Q: What are the target and the starting binder?

A: The target is an isoleucine--tRNA ligase from a marine sediment metagenome, possibly just one domain: MPGYVVSSEGNYAVAVPTEISPELASEGMAREIVHRLQIMRRSAGFDIADYIVTYYQGEAYVRQVMEEFADYIKQETLSKELVEGVPEEDVFTESHKLGGYDILLGVRKGAVY

The starting binder is a nanobody: QVQLQESGGGLVQPGGSLRLSCAASGRTSGTILSSWFRQAPGKEREFVAVATRSNGATFYADSVQGRFTVSRDDAKNTVYLQMNSLKPEDTAVYYCAIYVRESGGRVKYYWGQGTQVTVSS

The two are predicted to dock like this:
């Protein structure tokens, strides 16, 4: 099984992965994006229950993660939409480097009518 | 409070190069993004390139990736767009924009007046 290291301690051996599968790396990226967006919500001063619109810009891998995990990201950040692009006015914006990838993220409150 | 002036536009043949400059004056200390947009006749304004202040990351529209390079000179409050391998479809008015966090936490785009780029044989 490629990507495993066997470690023994006392009376037993434990095999641990030495590589992260592409699927596990993508899930990890999605979780880190969620974490950053949740911090950005607080930094922007939004209420815990506010629905938002999330903007993102990044390399192809980042776009793929945002698309693949869109439902998860939207649910965990209360995002009505995930919009690829440069943010509009009144959007709290930060750039991040996650897993070696540059990501531009933005959050704004959704419209209230 | 912030004024932007683009320069460097002009007429160029396909395959040629131009370098646009955007000089910023006024209260620029809260700048988050330095961006280029363009608008061709009869079309909506579209994103071209952006440079972030915090970590210097750059992002490009797919149509210009690999041909255009955005950069900043913070000492001169100037952002540049190096445009190489120009095509007729790059013909547009190019607008500089900076995204600034102001006191009170509000963010706002400031826009230049634009500079015409025409790519024609």
């Amino acid at each position: 099984m490629p990507g495993y290291v066997v470690s023994s301690e006392g009376n037993y051996a434990v095999a641990v992965p030495t590589e992260i599968s592409p699927e596990l790396a993508s899930e990890g990226m999605a979780r880190e994006i969620v974490h950053r967006l949740q911090i950005m919500r607080r930094s922007a001063g939004f209420d815990i229950a506010d629905y938002i619109v999330t903007y993102y810009q990044g390399e192809a891998y980042v776009r793929q993660v945002m698309e693949e995990f869109a439902d998860y990201i939207k649910q965990e950040t209360l995002s009505k939409e995930l919009v690829e692009g440069v943010p509009e006015e009144d959007v709290f914006t930060e750039s991040h480097k996650l897993g070696g990838y540059d990501i531009l993220l933005g959050v704004r409150k959704g419209a209230v009518y | 409070q912030v004024q932007l002036q683009e320069s460097g536009g002009g007429l160029v043949q396909p395959g040629g190069s131009l370098r646009l400059s955007c000089a910023a004056s006024g209260r620029t200390s809260g700048t988050i993004l330095s961006s280029w947009f363009r608008q061709a006749p009869g079309k909506e304004r579209e994103f071209v390139a952006v440079a972030t202040r915090s970590n210097g990351a750059t992002f490009y529209a797919d149509s210009v990736q690999g041909r255009f390079t955005v950069s900043r000179d913070d000492a001169k409050n100037t952002v540049y767009l190096q445009m190489n391998s120009l095509k007729p479809e790059d013909t547009a008015v190019y607008y500089c924009a900076i995204y600034v966090r102001e006191s009170g936490g509000r963010v706002k785009y400031y826009w230049g007046q634009g500079t015409q780029v025409t790519v024609s044989s």

Q: Where do they meet?

A: Mainly along the target's loop from Val86 to Asp90 and strands carrying Gln57, Val91 to Ser95, and Asp102 to Leu104. The nanobody uses its three CDR loops and some framework. Numbering is sequential along each chain, rather than an antibody scheme. Every structure and every effect on binding here is a computational prediction, not an experimental measurement.

Q: What happens with the binder mutations Phe59 to Tyr and Lys108 to Tyr? In CDR2, Phe59 rests against the target's Gln57, Gly58 and Asp102 to Leu104; in CDR3, Lys108 grazes its Glu89.

A: The pair is strongly disfavored by the calculation. No reliable pose emerges, and neither mutation can be blamed separately.

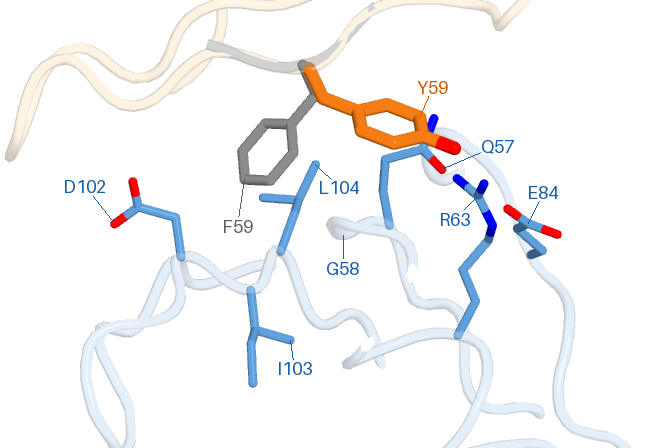
Phe59 to Tyr, overlaid on the earlier pose near target Gln57, Gly58 and Asp102 to Leu104, with the old side chain gray, the new orange and the target's residues blue. Throughout, dashed lines are the polar contacts of just the one model drawn; the text goes by what most predictions agree on, which may be fewer bonds.

Q: What about Lys108 to Arg alone, at that light contact with the target's Glu89?

A: It is expected to hurt. The placement becomes uncertain even though the positive charge remains, and so slight a contact doesn't explain why.

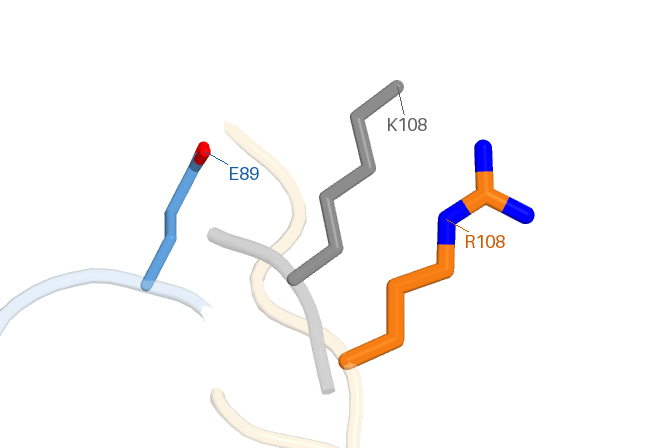
Lys108 to Arg beside target Glu89.

Q: Leu33 in CDR1 touches the target's Pro87 and Leu104. What if Leu33 to Val accompanies Phe59 to Leu, at the five-residue patch?

A: The calculation strongly disfavors this design and finds no dependable pose. Both side chains shrink, so lost hydrophobic packing is a plausible cause.

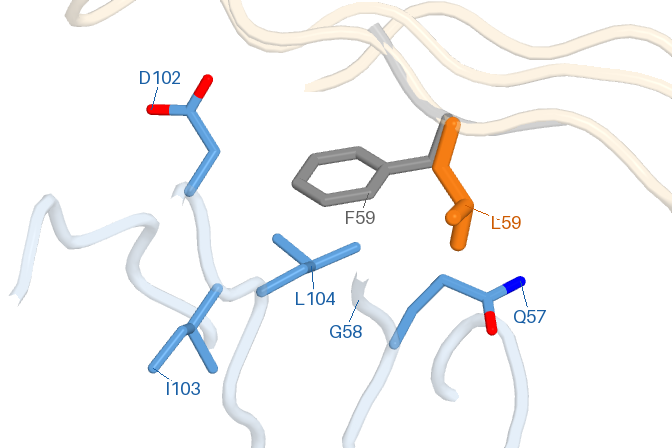
Phe59 to Leu, overlaid on the earlier pose near target Gln57, Gly58 and Asp102 to Leu104.

Q: And Val50 to Met with Lys108 to Asn? Val50 in CDR2 meets the target's Val86, while Lys108 skims its Glu89.

A: Together they are expected to hurt badly, leaving the pose unresolved. Crowding by methionine or loss of the charge could be responsible.

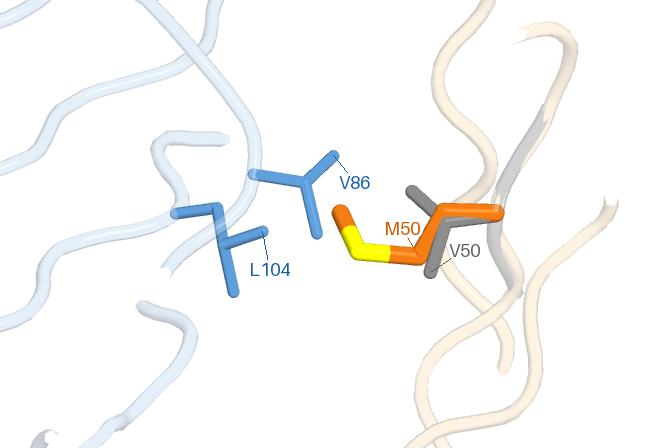
Val50 to Met, overlaid on the earlier pose near target Val86 and Leu104.

Q: Val107 in CDR3 leans on the target's Asp90. How does Val107 to Ala fare?

A: It is favored by the calculation and becomes the current lead. Ala107 makes a backbone-to-backbone hydrogen bond with Asp90, and the binder's Tyr109 gains a backbone bond to the target's Glu89. A smaller side chain probably lets the main chains approach.

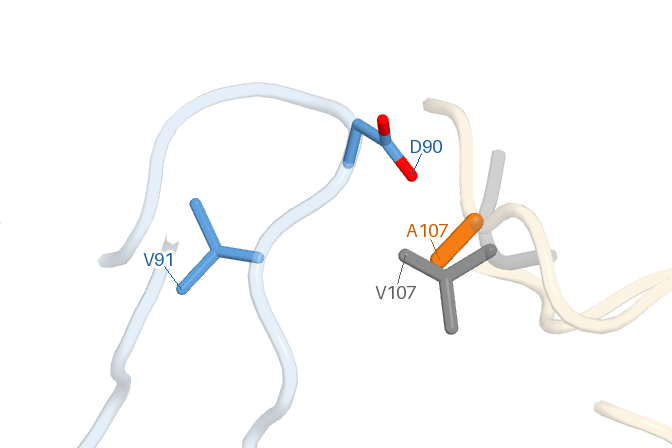
Val107 to Ala near target Asp90 and Val91.

Q: Besides that bond, Tyr109 touches the target's Glu88 and hydrogen-bonds to its Pro87 backbone. What does Tyr109 to Pro do?

A: It is expected to help, and joins the current lead. The pose shifts, with Pro109 against the target's Glu89. In the framework, Phe37 now touches the target's Glu88, Arg45 forms a salt bridge with it, and Phe47 reaches the target's Gln57. The binder's Leu33 leaves Pro87, while its Asn55 and Tyr99 each lose a hydrogen bond. The new framework contacts may outweigh those losses.

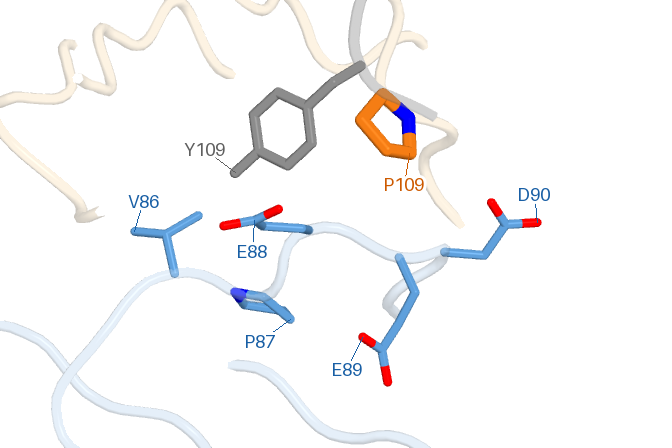
Tyr109 to Pro beside the target's Val86 to Asp90 loop.

Q: Asn55 in CDR2 now only brushes the target's Ser95 and Asp102. What about Asn55 to Thr?

A: The prediction is essentially unchanged, so the current lead keeps asparagine. Threonine settles against Ser95, but that contact apparently adds little.

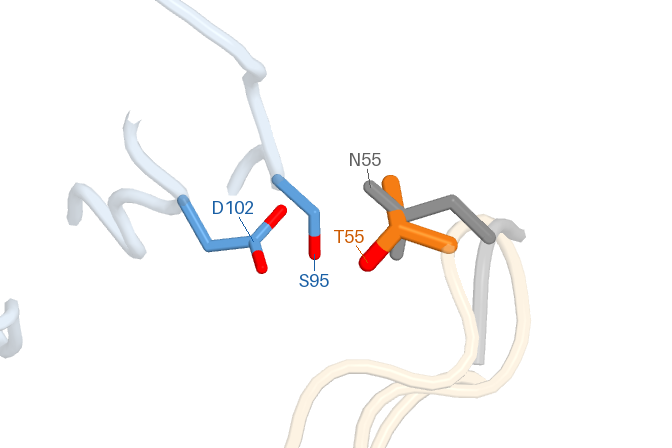
Asn55 to Thr near target Ser95 and Asp102.

Q: And Leu33 to Gln, where leucine now lies against the target's Thr93 and Leu104?

A: This is heavily disfavored by the calculation, with no trustworthy pose. A polar amide probably cannot replace leucine's close nonpolar fit.

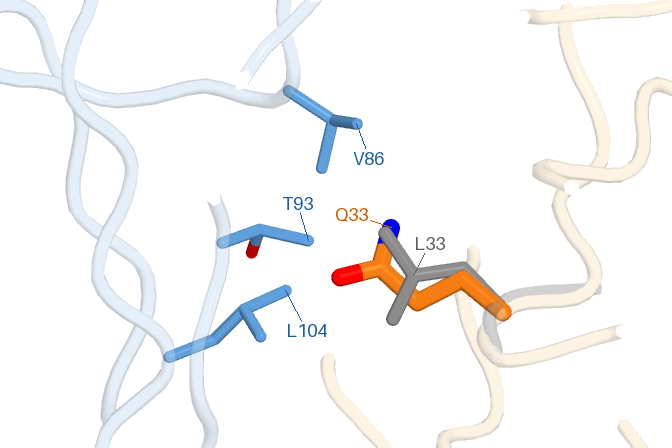
Leu33 to Gln, overlaid on the earlier pose near target Val86, Thr93 and Leu104.

Q: Ile32 in CDR1 touches the target's Thr93, and Arg106 in CDR3 its Val91 and Phe92. What comes of Ile32 to Tyr with Arg106 to Ile?

A: The calculation favors the pair, and both enter the current lead. Tyr32 covers the target's Thr93 and Glu94 and hydrogen-bonds to its Ser95 backbone. Ile106 keeps arginine's two partners, whose hydrophobic character should suit it. Either mutation could supply the gain.

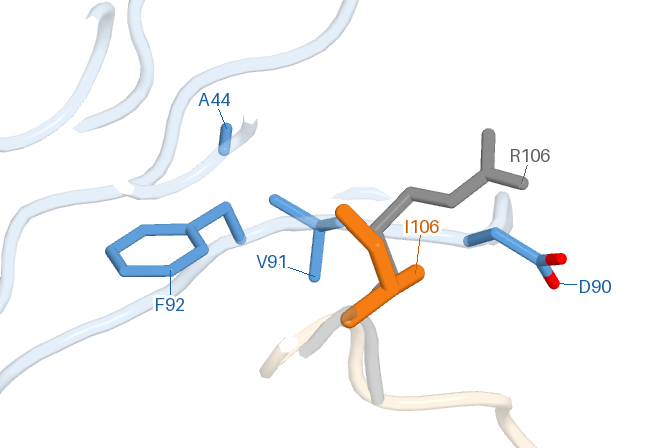
Arg106 to Ile near target Val91 and Phe92.

Q: What about Phe59 to Leu by itself? The ring still spans the target's Gln57, Gly58 and Asp102 to Leu104.

A: It is expected to hurt greatly. Leucine retains only Gln57 and Gly58. The binder's Leu33 also loses the target's Thr93, and its Tyr99 trades Val91 for Pro87. The broad ring seems necessary to bridge both parts of the patch.

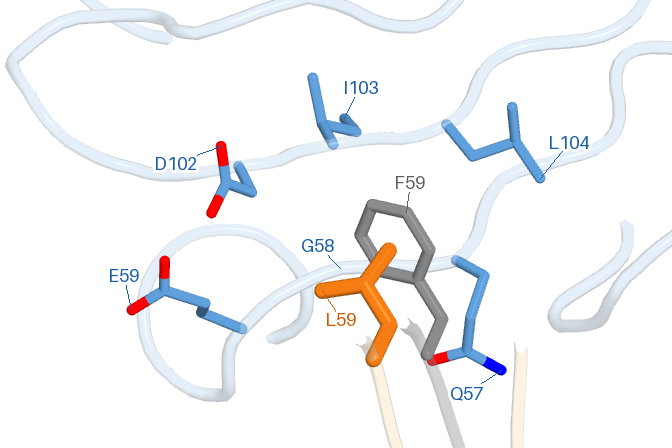
Phe59 to Leu near target Gln57, Gly58 and Asp102 to Leu104.

Q: In CDR3, Tyr99 contacts the target's Val86 and Val91 and hydrogen-bonds to its Pro87 backbone, while Gly105 grazes its Val91 and Phe92. How do Tyr99 to Ser and Gly105 to His fare?

A: They are strongly disfavored by the calculation. His105 reaches Phe92, but Ser99 holds no lasting contact, and the binder's Ile106 loses Val91. Removing tyrosine's ring and long reach is a likely cost, though histidine may contribute.

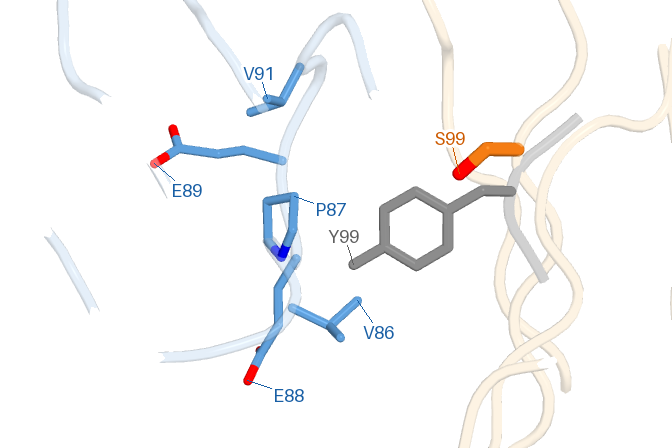
Tyr99 to Ser near target Val86, Pro87 and Val91.

Q: Gly30 in CDR1 has no persistent partner on the target. What does Gly30 to Asn do?

A: It comes out about even, and the current lead stays. Asparagine finds no partner either, consistent with a position outside the interface.

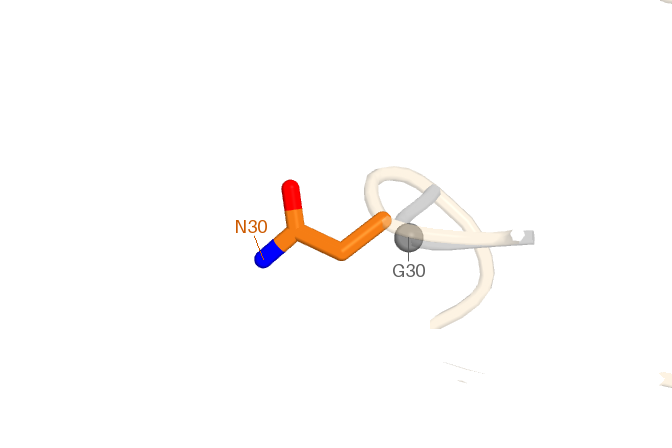
Gly30 to Asn, with no target residue close enough to draw.

Q: And Thr52 to Val, where CDR2 rests on the target's Ser95?

A: This mutation is expected to help and is carried into the current lead. Valine keeps the contact, while the binder's Ser54 loses its hydrogen bond to Ser95. A methyl may sit there more comfortably than threonine's hydroxyl, but the contacts alone don't account for the gain.

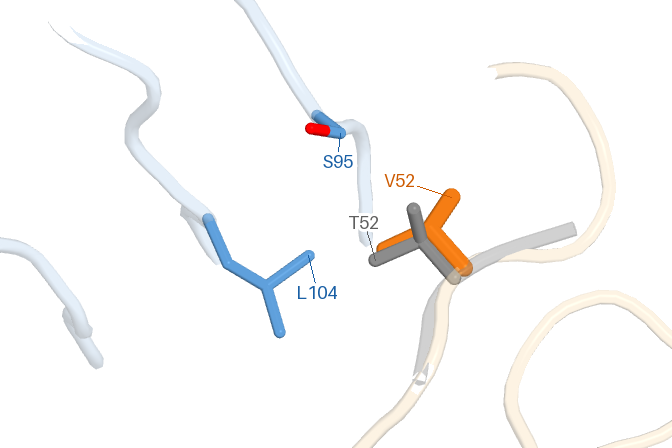
Thr52 to Val near target Ser95 and Leu104.

Q: What about Leu33 to Met, again at the target's Thr93 and Leu104?

A: The calculation disfavors it sharply and cannot place the binder reliably. Methionine is hydrophobic too, so leucine's branched shape probably matters as well.

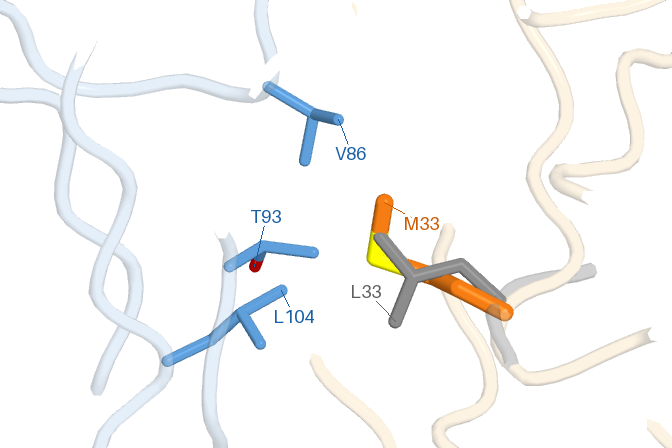
Leu33 to Met, overlaid on the earlier pose near target Val86, Thr93 and Leu104.

Q: Ala107 now pairs its backbone with the target's Val91. What happens with Ala107 to Trp?

A: It is expected to hurt considerably. Tryptophan keeps that bond, touches the target's Phe92 and Thr93, and hydrogen-bonds to the Thr93 backbone. However, the binder's Tyr32, Arg45 and Tyr99 lose packing on the target's Glu94, Glu88 and Val91, respectively. The bulk may displace neighbors from better positions.

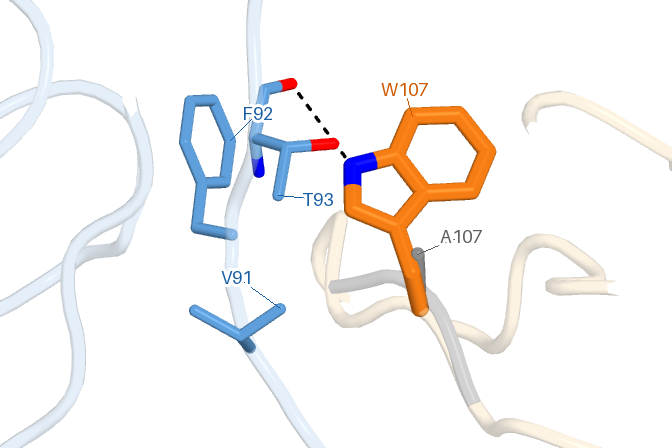
Ala107 to Trp near target Val91, Phe92 and Thr93.

Q: And Ile106 to Thr with Ala107 to Lys? Isoleucine covers the target's Val91 and Phe92, beside alanine's backbone bond to Val91.

A: This design is strongly disfavored by the calculation. Thr106 keeps only Val91, and Lys107 loses the bond, merely skimming the target's Asp90. The binder's Lys108 gains a backbone bond to Asp90, but its Tyr32 loses all three partners. The mutations seem to loosen the fit along this strand.

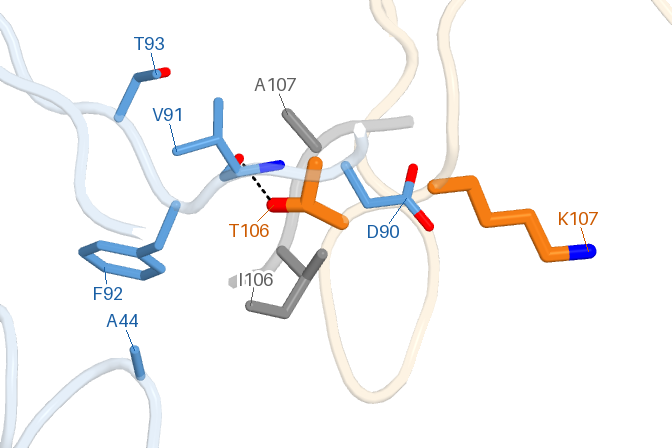
Ile106 to Thr and Ala107 to Lys near target Asp90 to Thr93.

Q: What about Ala107 to Arg alone, at the same backbone pairing with the target's Val91?

A: It is expected to hurt badly. Arginine preserves the pairing and bonds to the target's Thr93 backbone, but the binder's Arg101 loses its own bond there. As with tryptophan, the binder's Tyr32 leaves Glu94 and its Tyr99 leaves Val91, again suggesting crowding.

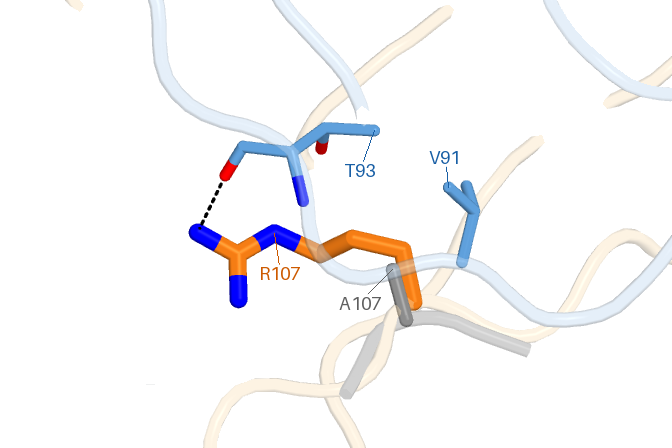
Ala107 to Arg near target Val91 and Thr93.

Q: Val50 lightly touches the target's Val86 and Leu104, and Arg101 in CDR3 bonds to its Thr93 backbone. How do Val50 to Ala and Arg101 to His fare?

A: The calculation disfavors them. Neither replacement keeps a stable contact, probably for lack of reach. The binder's Pro109 gains the target's Asp90, but its Leu33 loses Thr93 and its Phe59 loses Gly58.

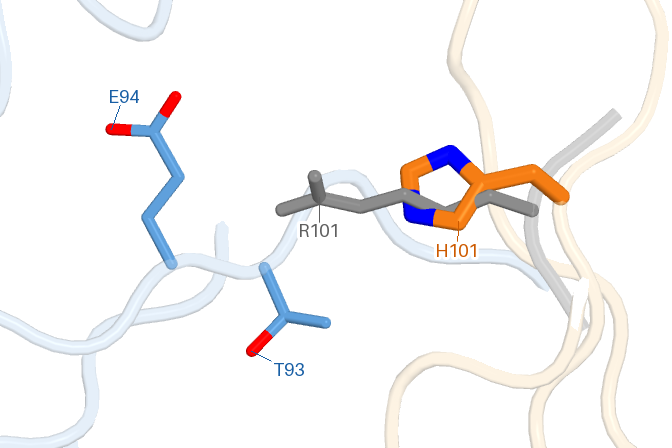
Arg101 to His near target Thr93 and Glu94.

Q: Which design is best overall?

A: The current lead, combining Ile32 to Tyr, Thr52 to Val, Arg106 to Ile, Val107 to Ala and Tyr109 to Pro. It is strongly favored over the start, with a confidently predicted interface: QVQLQESGGGLVQPGGSLRLSCAASGRTSGTYLSSWFRQAPGKEREFVAVAVRSNGATFYADSVQGRFTVSRDDAKNTVYLQMNSLKPEDTAVYYCAIYVRESGGIAKPYWGQGTQVTVSS

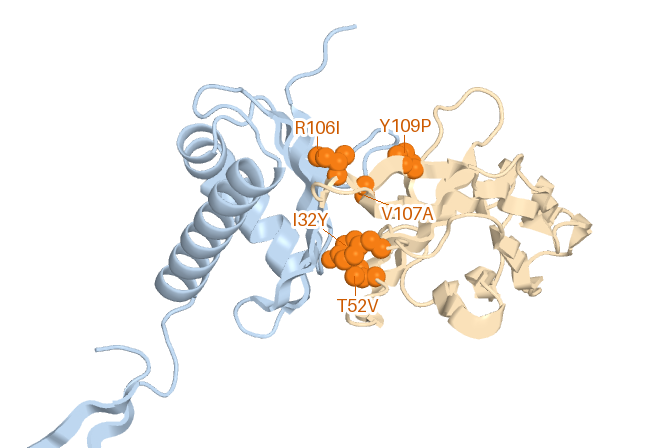
The whole final complex, with the target pale blue, the binder pale orange and side chains that differ from the start as orange spheres.

Q: What does this target want from a binder?

A: The predictions favor a well-fitted nonpolar center: the binder's Phe59 ring spanning the target's Gln57, Gly58 and Asp102 to Leu104, and its branched Leu33 against Thr93 and Leu104. Along the target's strand, they favor small Ala107 pairing with the Val91 backbone, and nonpolar Val52 by Ser95. Pro109 goes with a pose in which framework Phe37 and Arg45 engage the target's Glu88.

Aromatic Tyr32 and hydrophobic Ile106 are supported as a pair. The binder's Tyr99 and Arg101, long side chains bonding to the target's backbone, look worth keeping, though neither is changed alone. Binder positions 30 and 55 tolerate the replacements tried.

The predictions argue against leucine at 59, glutamine or methionine at 33, bulk at 107 and, in the starting pose, arginine at 108. They also caution against adding contacts that cost neighboring residues theirs.